# Editing a nanobody against a peptidase S12 C-terminal domain

The nanobody in this run covered a patch of strands, with an adjoining helix and loops, on the Peptidase S12 Pab87-related C-terminal domain-containing protein of Paraburkholderia phenazinium. That surface mixed small hydrophobic spots with amides and charged side chains. All structures and binding effects described here were computed, and none was measured.

Target, possibly one domain of the protein: MPPLRHETPLDPAVLVAYVGHYELRPGVVMMITLQNNQLYAQLTGQNRFPVHPEGERCFFYTIIDAQIIFDVEANGEASWLTHHQNGLDHRAPRIEA

Starting nanobody: QVQLQESGGGLVQPGGSLRLSCAASGSIFSIDIMGWYRQDPGKGRELVALITDAGATRYAGSVKGRFTISRDNAKNTVYLEMSSLKPEDTAVYYCNADITDPSDITRTFWGQGTQVTVSS

Here is the predicted structure of the unmutated complex.
């Protein structure tokens, strides 16, 4: 059972900045999408799952104990994400789709 | 199966205006985000504007205040109103859409592009 986490609602305009494709390794992409003001994460070969903000750049899953942390550049562009699960970090640079 | 079709490109003088349209058709279950990108030959694709299904928008800094994105969810169509056009806005403009199927799988679809040329 994943630990309880507090959702911190964000402005939808902030969420749009995270939308994109992030490459965990060759052929394995984390696709970040947005529908109805809800951010979703979709790993290659899987369906999407909602992720919820617990800070400006950190999002958590509710069905598993995992988090996504975005790196944002000075110009407001998201450049990397980190997938954190089971004490392990997997870094993924943003790529063109 | 899913097709995006841009229209409205053309030749215009600096300071002029154009309106681009992009309609999605085919087997469409749910359209999430829609957007416009542009590309010069030999370069990467640059974001121009995004619009969510709830109407939230994001613009590239170079077009803020001059371009307006909008969408008509009933027609599955996204628009780009371009004003105060400059020669540096010359590019092929592509629309895209993130479309989610009934199995909760999202794919990004792209149009074929429409040429916008701004020259004196």
């Amino acid at each position: 059972m994943p630990p309880l986490r507090h959702e911190t609602p964000l402005d939808p305009a902030v969420l749009v900045a995270y939308v994109g494709h992030y490459e965990l390794r060759p052929g394995v992409v984390m696709m970040i999408t947005l529908q109805n003001n809800q951010l979703y994460a979709q790993l290659t070969g899987q369906n999407r799952f909602p992720v919820h903000p617990e800070g400006e750049r950190c999002f958590f899953y509710t069905i598993i104990d995992a988090q996504i942390i975005f790196d944002v550049e000075a110009n407001g562009e998201a450049s990397w994400l980190t997938h954190h699960q089971n004490g392990l970090d997997h870094r993924a640079p943003r790529i063109e789709a | 199966q899913v097709q995006l079709q841009e229209s409205g490109g053309g030749l215009v003088q600096p300071g002029g205006s154009l309106r681009l349209s992009c309609a999605a058709s085919g087997s469409i279950f749910s359209i999430d985000i829609m957007g416009w990108y542009r590309q010069d030959p030999g370069k990467g694709r640059e974001l121009v504007a995004l619009i969510t299904d709830a109407g939230a928008t994001r613009y590239a800094g170079s077009v803020k205040g001059r371009f307006t994105i909008s969408r008509d969810n009933a027609k599955n169509t996204v628009y780009l109103e371009m004003s105060s056009l400059k020669p540096e806005d010359t590019a092929v403009y592509y629309c895209n859409a993130d479309i989610t199927d009934p199995s909760d799988i999202t794919r990004t679809f792209w149009g074929q592009g429409t040429q916008v040329t701004v020259s004196s």

Residues are numbered sequentially along each chain, without an antibody numbering scheme. A script chose the edits, and each candidate was compared with the parent sequence, the best design up to that point.

## 1. S30N and L50Y

With S30N in CDR1 and L50Y in CDR2, the first candidate was a much poorer predicted binder. Ser30 had hydrogen-bonded to the target's Gln35, and Leu50 had rested against the target's helix at Val16. The candidate could not be placed reliably. A tyrosine ring may have crowded the helix, but the two edits could not be separated.

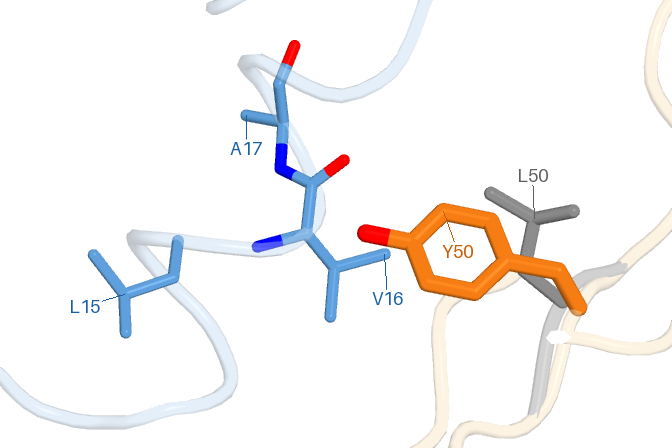
L50Y overlaid on the parent's pose near target Leu15, Val16 and Ala17, with the old side chain gray, the new one orange and target residues blue. In every panel, a dashed line is a polar contact in that particular model; a bond that most other predictions lack is treated as absent in the text.

## 2. D32G and T106N

Pairing D32G in CDR1 with T106N in CDR3 gave a far poorer predicted binder, with no dependable pose. Asp32 had hydrogen-bonded to the target's Gln35 and formed a salt bridge with its Arg48, neither of which a glycine side chain can do. Thr106 had sat on target strand residues Met31 and Thr33, which asparagine's polar amide might suit less well.

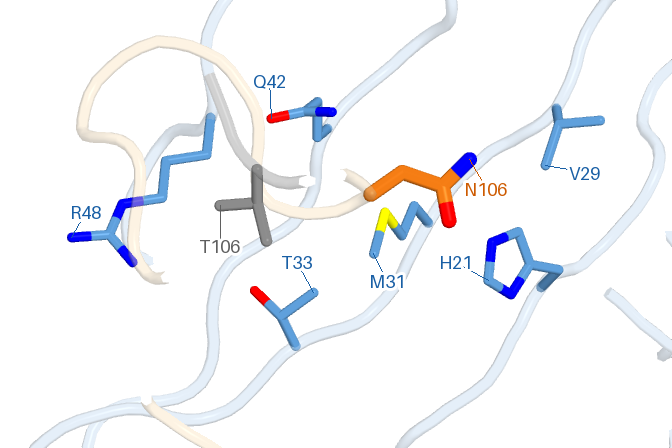
T106N on the parent's pose, near target Met31, Thr33 and Gln42.

## 3. L50D and T108L

L50D in CDR2 and T108L in CDR3 also made a much poorer predicted binder. Its position on the target was uncertain. Aspartate put a charge where leucine had met the target's hydrophobic Val16, a plausible cost. Thr108 had only grazed the target's His21 and Met31.

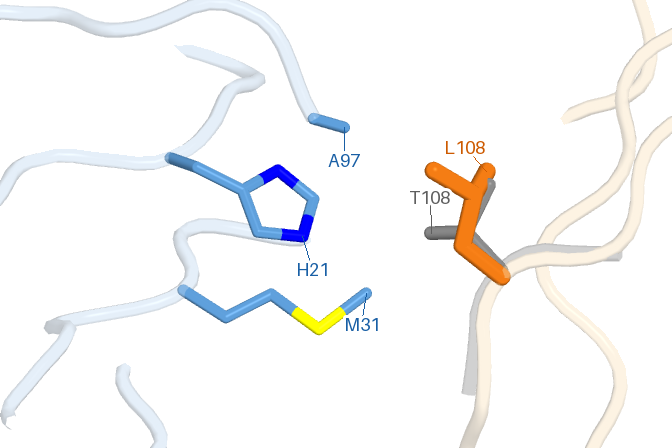
T108L on the parent's pose, beside target His21, Met31 and Ala97.

## 4. L50Y and D104N

The candidate carrying L50Y and the CDR3 edit D104N was a far poorer predicted binder, and no trustworthy arrangement emerged. Asp104 had held the target's Arg48 through a salt bridge and a hydrogen bond between backbones. Asparagine keeps roughly the shape but drops the charge. Tyrosine's bulk near the target's Val16 remained another possible cause.

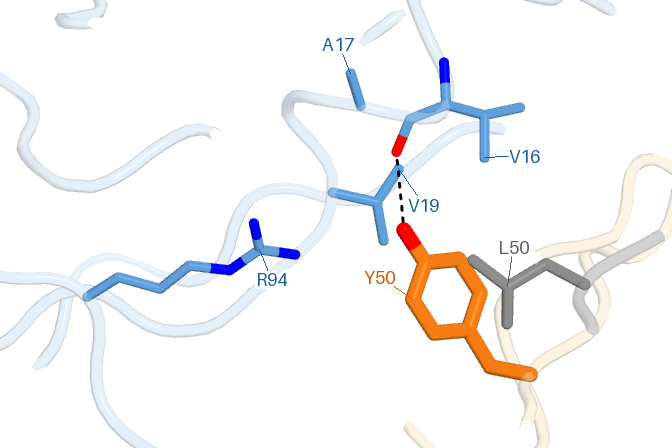
L50Y with target Val16, Ala17, Val19 and Arg94.

## 5. D53R and R107S

A much poorer predicted binder came from D53R in CDR2 together with R107S in CDR3. Asp53 had lain against the target's Gln35 and hydrogen-bonded to the backbone of its Asn36, while Arg107 had merely brushed its Met31. The new pose was unresolved. A long, positive arginine probably could not reproduce aspartate's short-range bond.

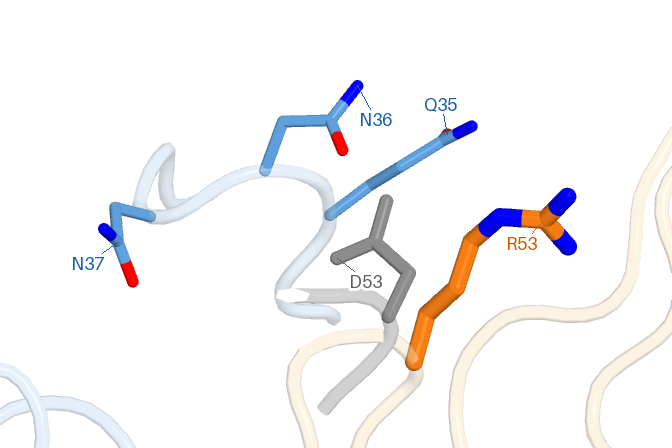
D53R beside target Gln35, Asn36 and Asn37.

## 6. R58T and T100Y

R58T in CDR2 plus T100Y in CDR3 produced a far poorer predicted binder that lacked a credible pose. Arg58 had covered the target's Val16 and Ala17 and paired with its Glu77. Thr100 had hydrogen-bonded to the target's Arg48. Either the lost reach and charge at 58 or the added bulk at 100 could have been responsible.

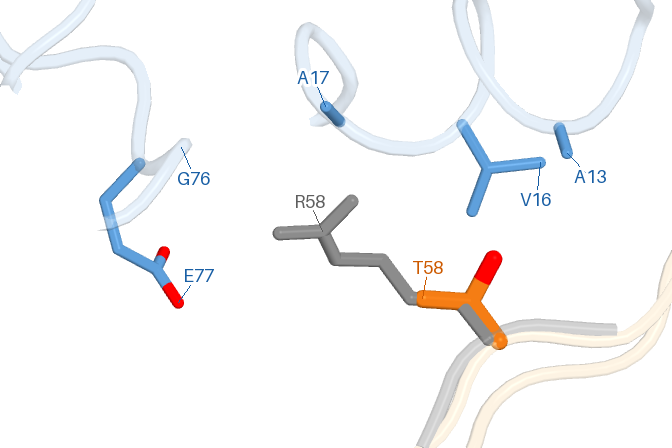
R58T on the parent's pose, near target Val16, Ala17 and Glu77.

## 7. S30T

S30T alone gave a better predicted binder. Where serine had hydrogen-bonded to the target's Gln35, threonine packed against it, suggesting that the extra methyl group supplied useful surface. The gain came even though the binder's Arg58 now lay close to another positive charge, the target's Arg94. This candidate became the parent sequence.

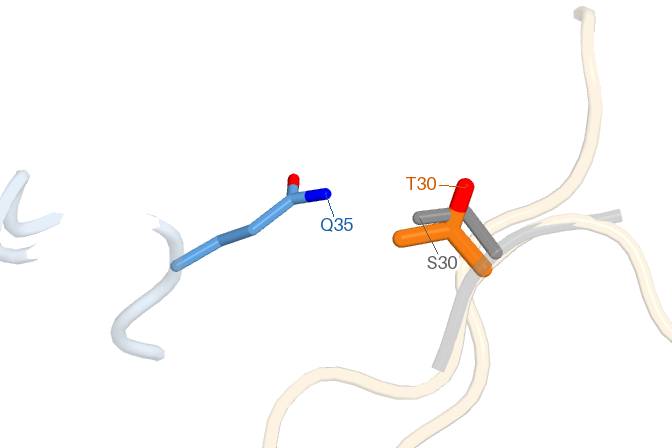
S30T next to target Gln35.

## 8. D98K and S103R

Adding D98K and S103R, both in CDR3, yielded a better predicted binder. Asp98 had leaned on the target's Met31, whereas lysine only skimmed His21, Met31 and Thr33 on the target. Position 103 stayed in faint contact with the target's Asn47.

The clearer changes were in the binder's framework. Tyr37 gained a hydrogen bond to the backbone of the target's Ala97, and Leu47 packed against that alanine as Trp110 left it. This rearrangement may have helped, though neither edit could be credited alone. Both joined S30T in the parent sequence.

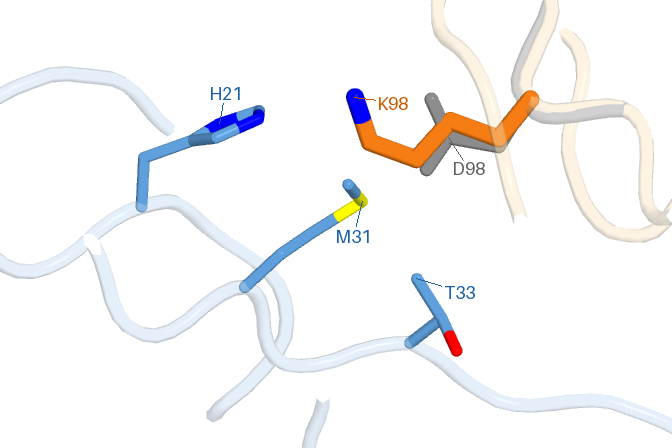
D98K with target His21, Met31 and Thr33.

## 9. L50P and D53T

The CDR2 edits L50P and D53T left a much poorer predicted binder with no settled placement. Leu50 by now made only glancing contact with the target's Val16 and Val19, but proline could have distorted the binder's own strand. Threonine at 53 may also have failed to replace aspartate's bond to the target's Asn36 backbone.

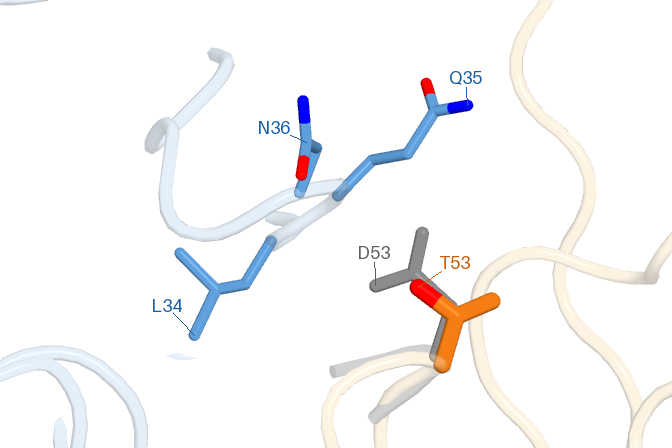
D53T on the parent's pose, near target Leu34, Gln35 and Asn36.

## 10. I31L and D104N

With I31L in CDR1 and D104N, the candidate was a far poorer predicted binder. Position 31 had no stable target contact before or after. Asn104 gave up the target's Arg48 and hydrogen-bonded to its Gln42 as the pose shifted.

The binder's Asp32 also lost the target's Arg48 and Gln35, and its Ile33 moved from target Val19 to Val16. New contacts from binder Leu50 to target Val16 and binder Thr52 to target Asn37 apparently did not compensate.

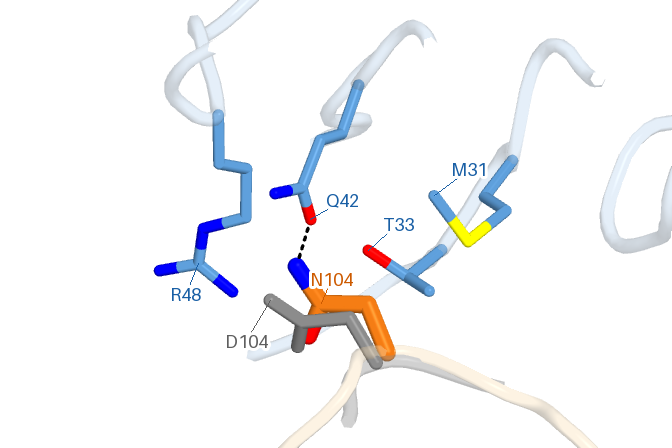
D104N near target Gln42 and Arg48, with the old binder laid onto the new pose.

## 11. T30S and D104N

Combining the reversion T30S with D104N again resulted in a much poorer predicted binder. Ser30 hardly reached the target's Gln35. The pose slid much as in candidate 10, with Asn104 on the target's Gln42 and the salt bridges to its Arg48 gone. That pointed toward the edit the two candidates shared.

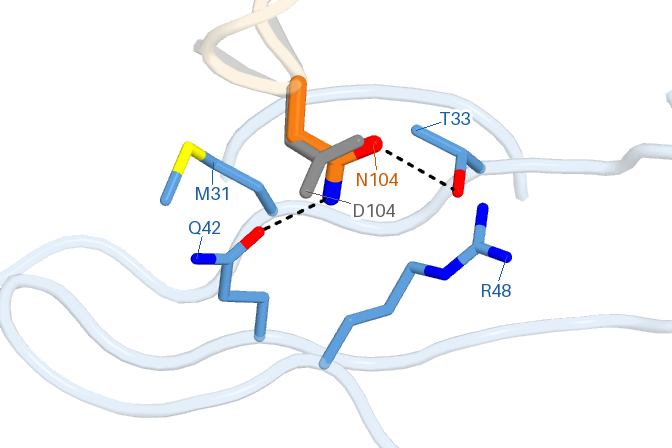
D104N among target Met31, Thr33, Gln42 and Arg48, with the old binder laid onto the new pose.

## 12. T30S and K98E

T30S with K98E made a comparable predicted binder, and the parent sequence was kept. Ser30 regained its hydrogen bond to the target's Gln35, and Glu98 formed one with the target's Thr33. Meanwhile, the binder's Tyr37 and Leu47 let go of the target's Ala97. Gains and losses may have cancelled, and a positive charge at 98 did not appear essential.

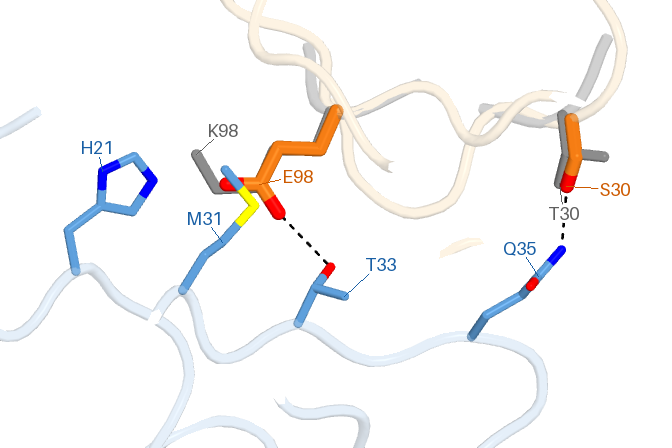
K98E and T30S with target His21, Met31, Thr33 and Gln35.

## 13. D104N

On its own, D104N gave a far poorer predicted binder. The parent's salt bridge and backbone bond with the target's Arg48 gave way to an uncertain pose. This edit was therefore enough to cause a large drop, most likely because a neutral amide cannot anchor arginine as a carboxylate does.

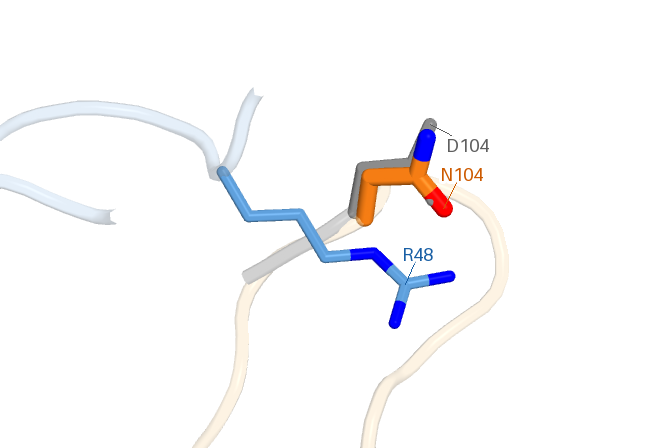
D104N on the parent's pose, beside target Arg48.

## 14. A54D and T108A

A54D in CDR2 and T108A in CDR3 added up to a much poorer predicted binder, with no reliable pose. Ala54 had just grazed the target's Asn37, and Thr108 its His21 and Met31. Such light contacts did not explain the result.

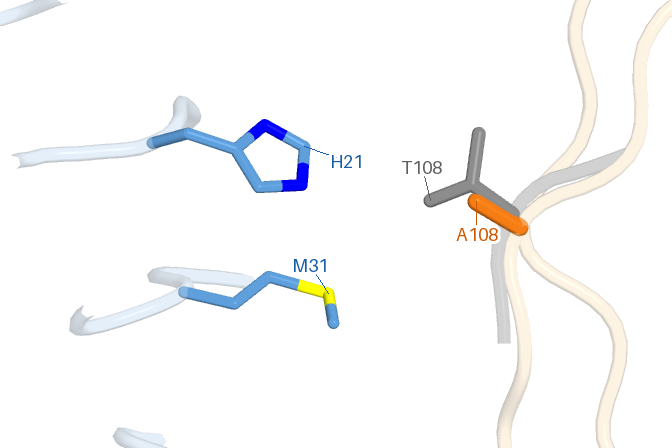
T108A on the parent's pose, near target His21 and Met31.

## 15. L50F and T106L

The candidate with L50F and T106L was a far poorer predicted binder and could not be positioned with confidence. Thr106 had nestled against the target's Met31, with its backbone hydrogen-bonded to the target's Gln42. Leucine may have been too large there, as may phenylalanine beside the target's Val16 and Val19.

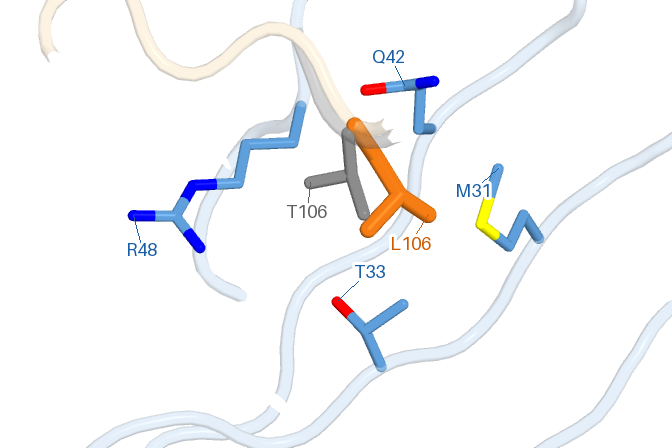
T106L on the parent's pose, among target Met31, Thr33, Gln42 and Arg48.

## 16. T100N and T108H

Two CDR3 edits, T100N and T108H, led to a much poorer predicted binder whose placement stayed unclear. Asparagine can form hydrogen bonds, but perhaps not with the geometry Thr100 had used on the target's Arg48. Histidine also added bulk near the target's His21 and Met31, so the cause remained open.

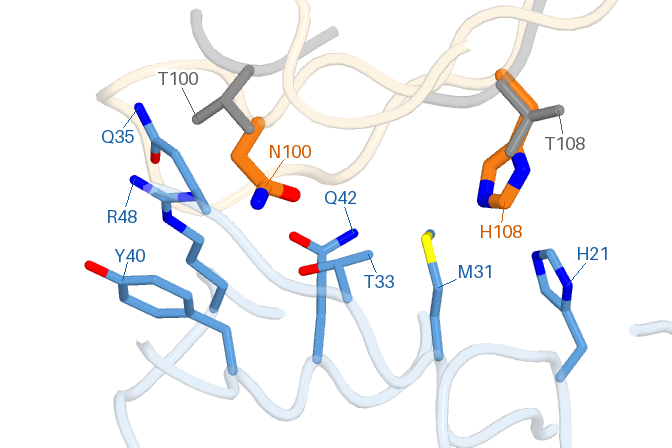
T100N and T108H on the parent's pose, with target residues including His21, Met31 and Arg48.

## 17. T106I

The single edit T106I made a far poorer predicted binder. No dependable pose replaced threonine's contacts with the target's Met31 and Gln42. Isoleucine keeps the branching but is larger and lacks the hydroxyl. Together with the asparagine and leucine candidates, this suggested a site needing threonine's small size, its hydroxyl or both.

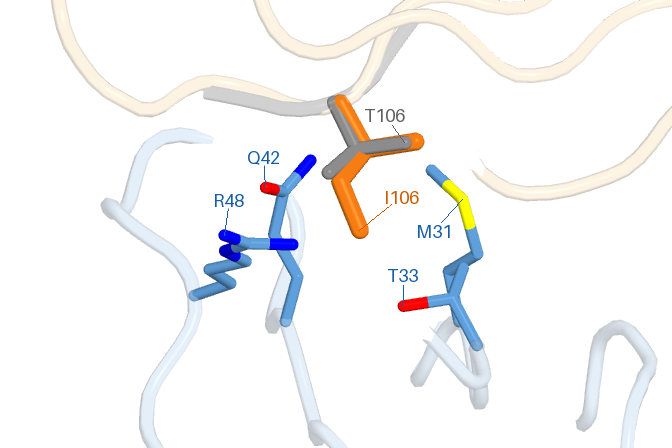
T106I on the parent's pose, among target Met31, Thr33, Gln42 and Arg48.

## What the target wants from a binder

Candidate 8, carrying S30T, D98K and S103R, was the overall best. It was a far better predicted binder than the start and had a confidently modelled interface.

Final nanobody: QVQLQESGGGLVQPGGSLRLSCAASGSIFTIDIMGWYRQDPGKGRELVALITDAGATRYAGSVKGRFTISRDNAKNTVYLEMSSLKPEDTAVYYCNAKITDPRDITRTFWGQGTQVTVSS

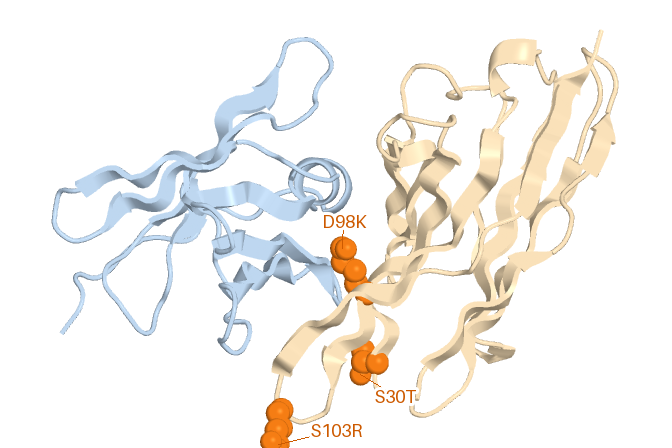
The final complex, with the target pale blue, the binder pale orange and side chains that differ from the start as orange spheres.

The predictions favored negative charge around the target's Arg48, supplied by Asp104 and Asp32, with Thr100 hydrogen-bonding alongside. They favored a compact threonine at 106 against the target's Met31, and threonine over serine at 30 against its Gln35. The evidence was firmest for binder positions 30, 104 and 106, each edited alone.

The best model also kept the short, acidic Asp53 at the target's Asn36 backbone and the long Arg58 along its helix. Binder residues Ile33, Thr52 and Ile105 rested on target Val19, Leu34 and Asn47, respectively, while framework Tyr37 and Leu47 met the target's Ala97. Position 98 accepted either charge in the combinations tried.

Above all, the predictions argued against neutralizing Asp104 or enlarging Thr106. Aromatic, acidic or proline replacements for Leu50 also fared badly, as did replacements for Thr108, though always alongside another edit.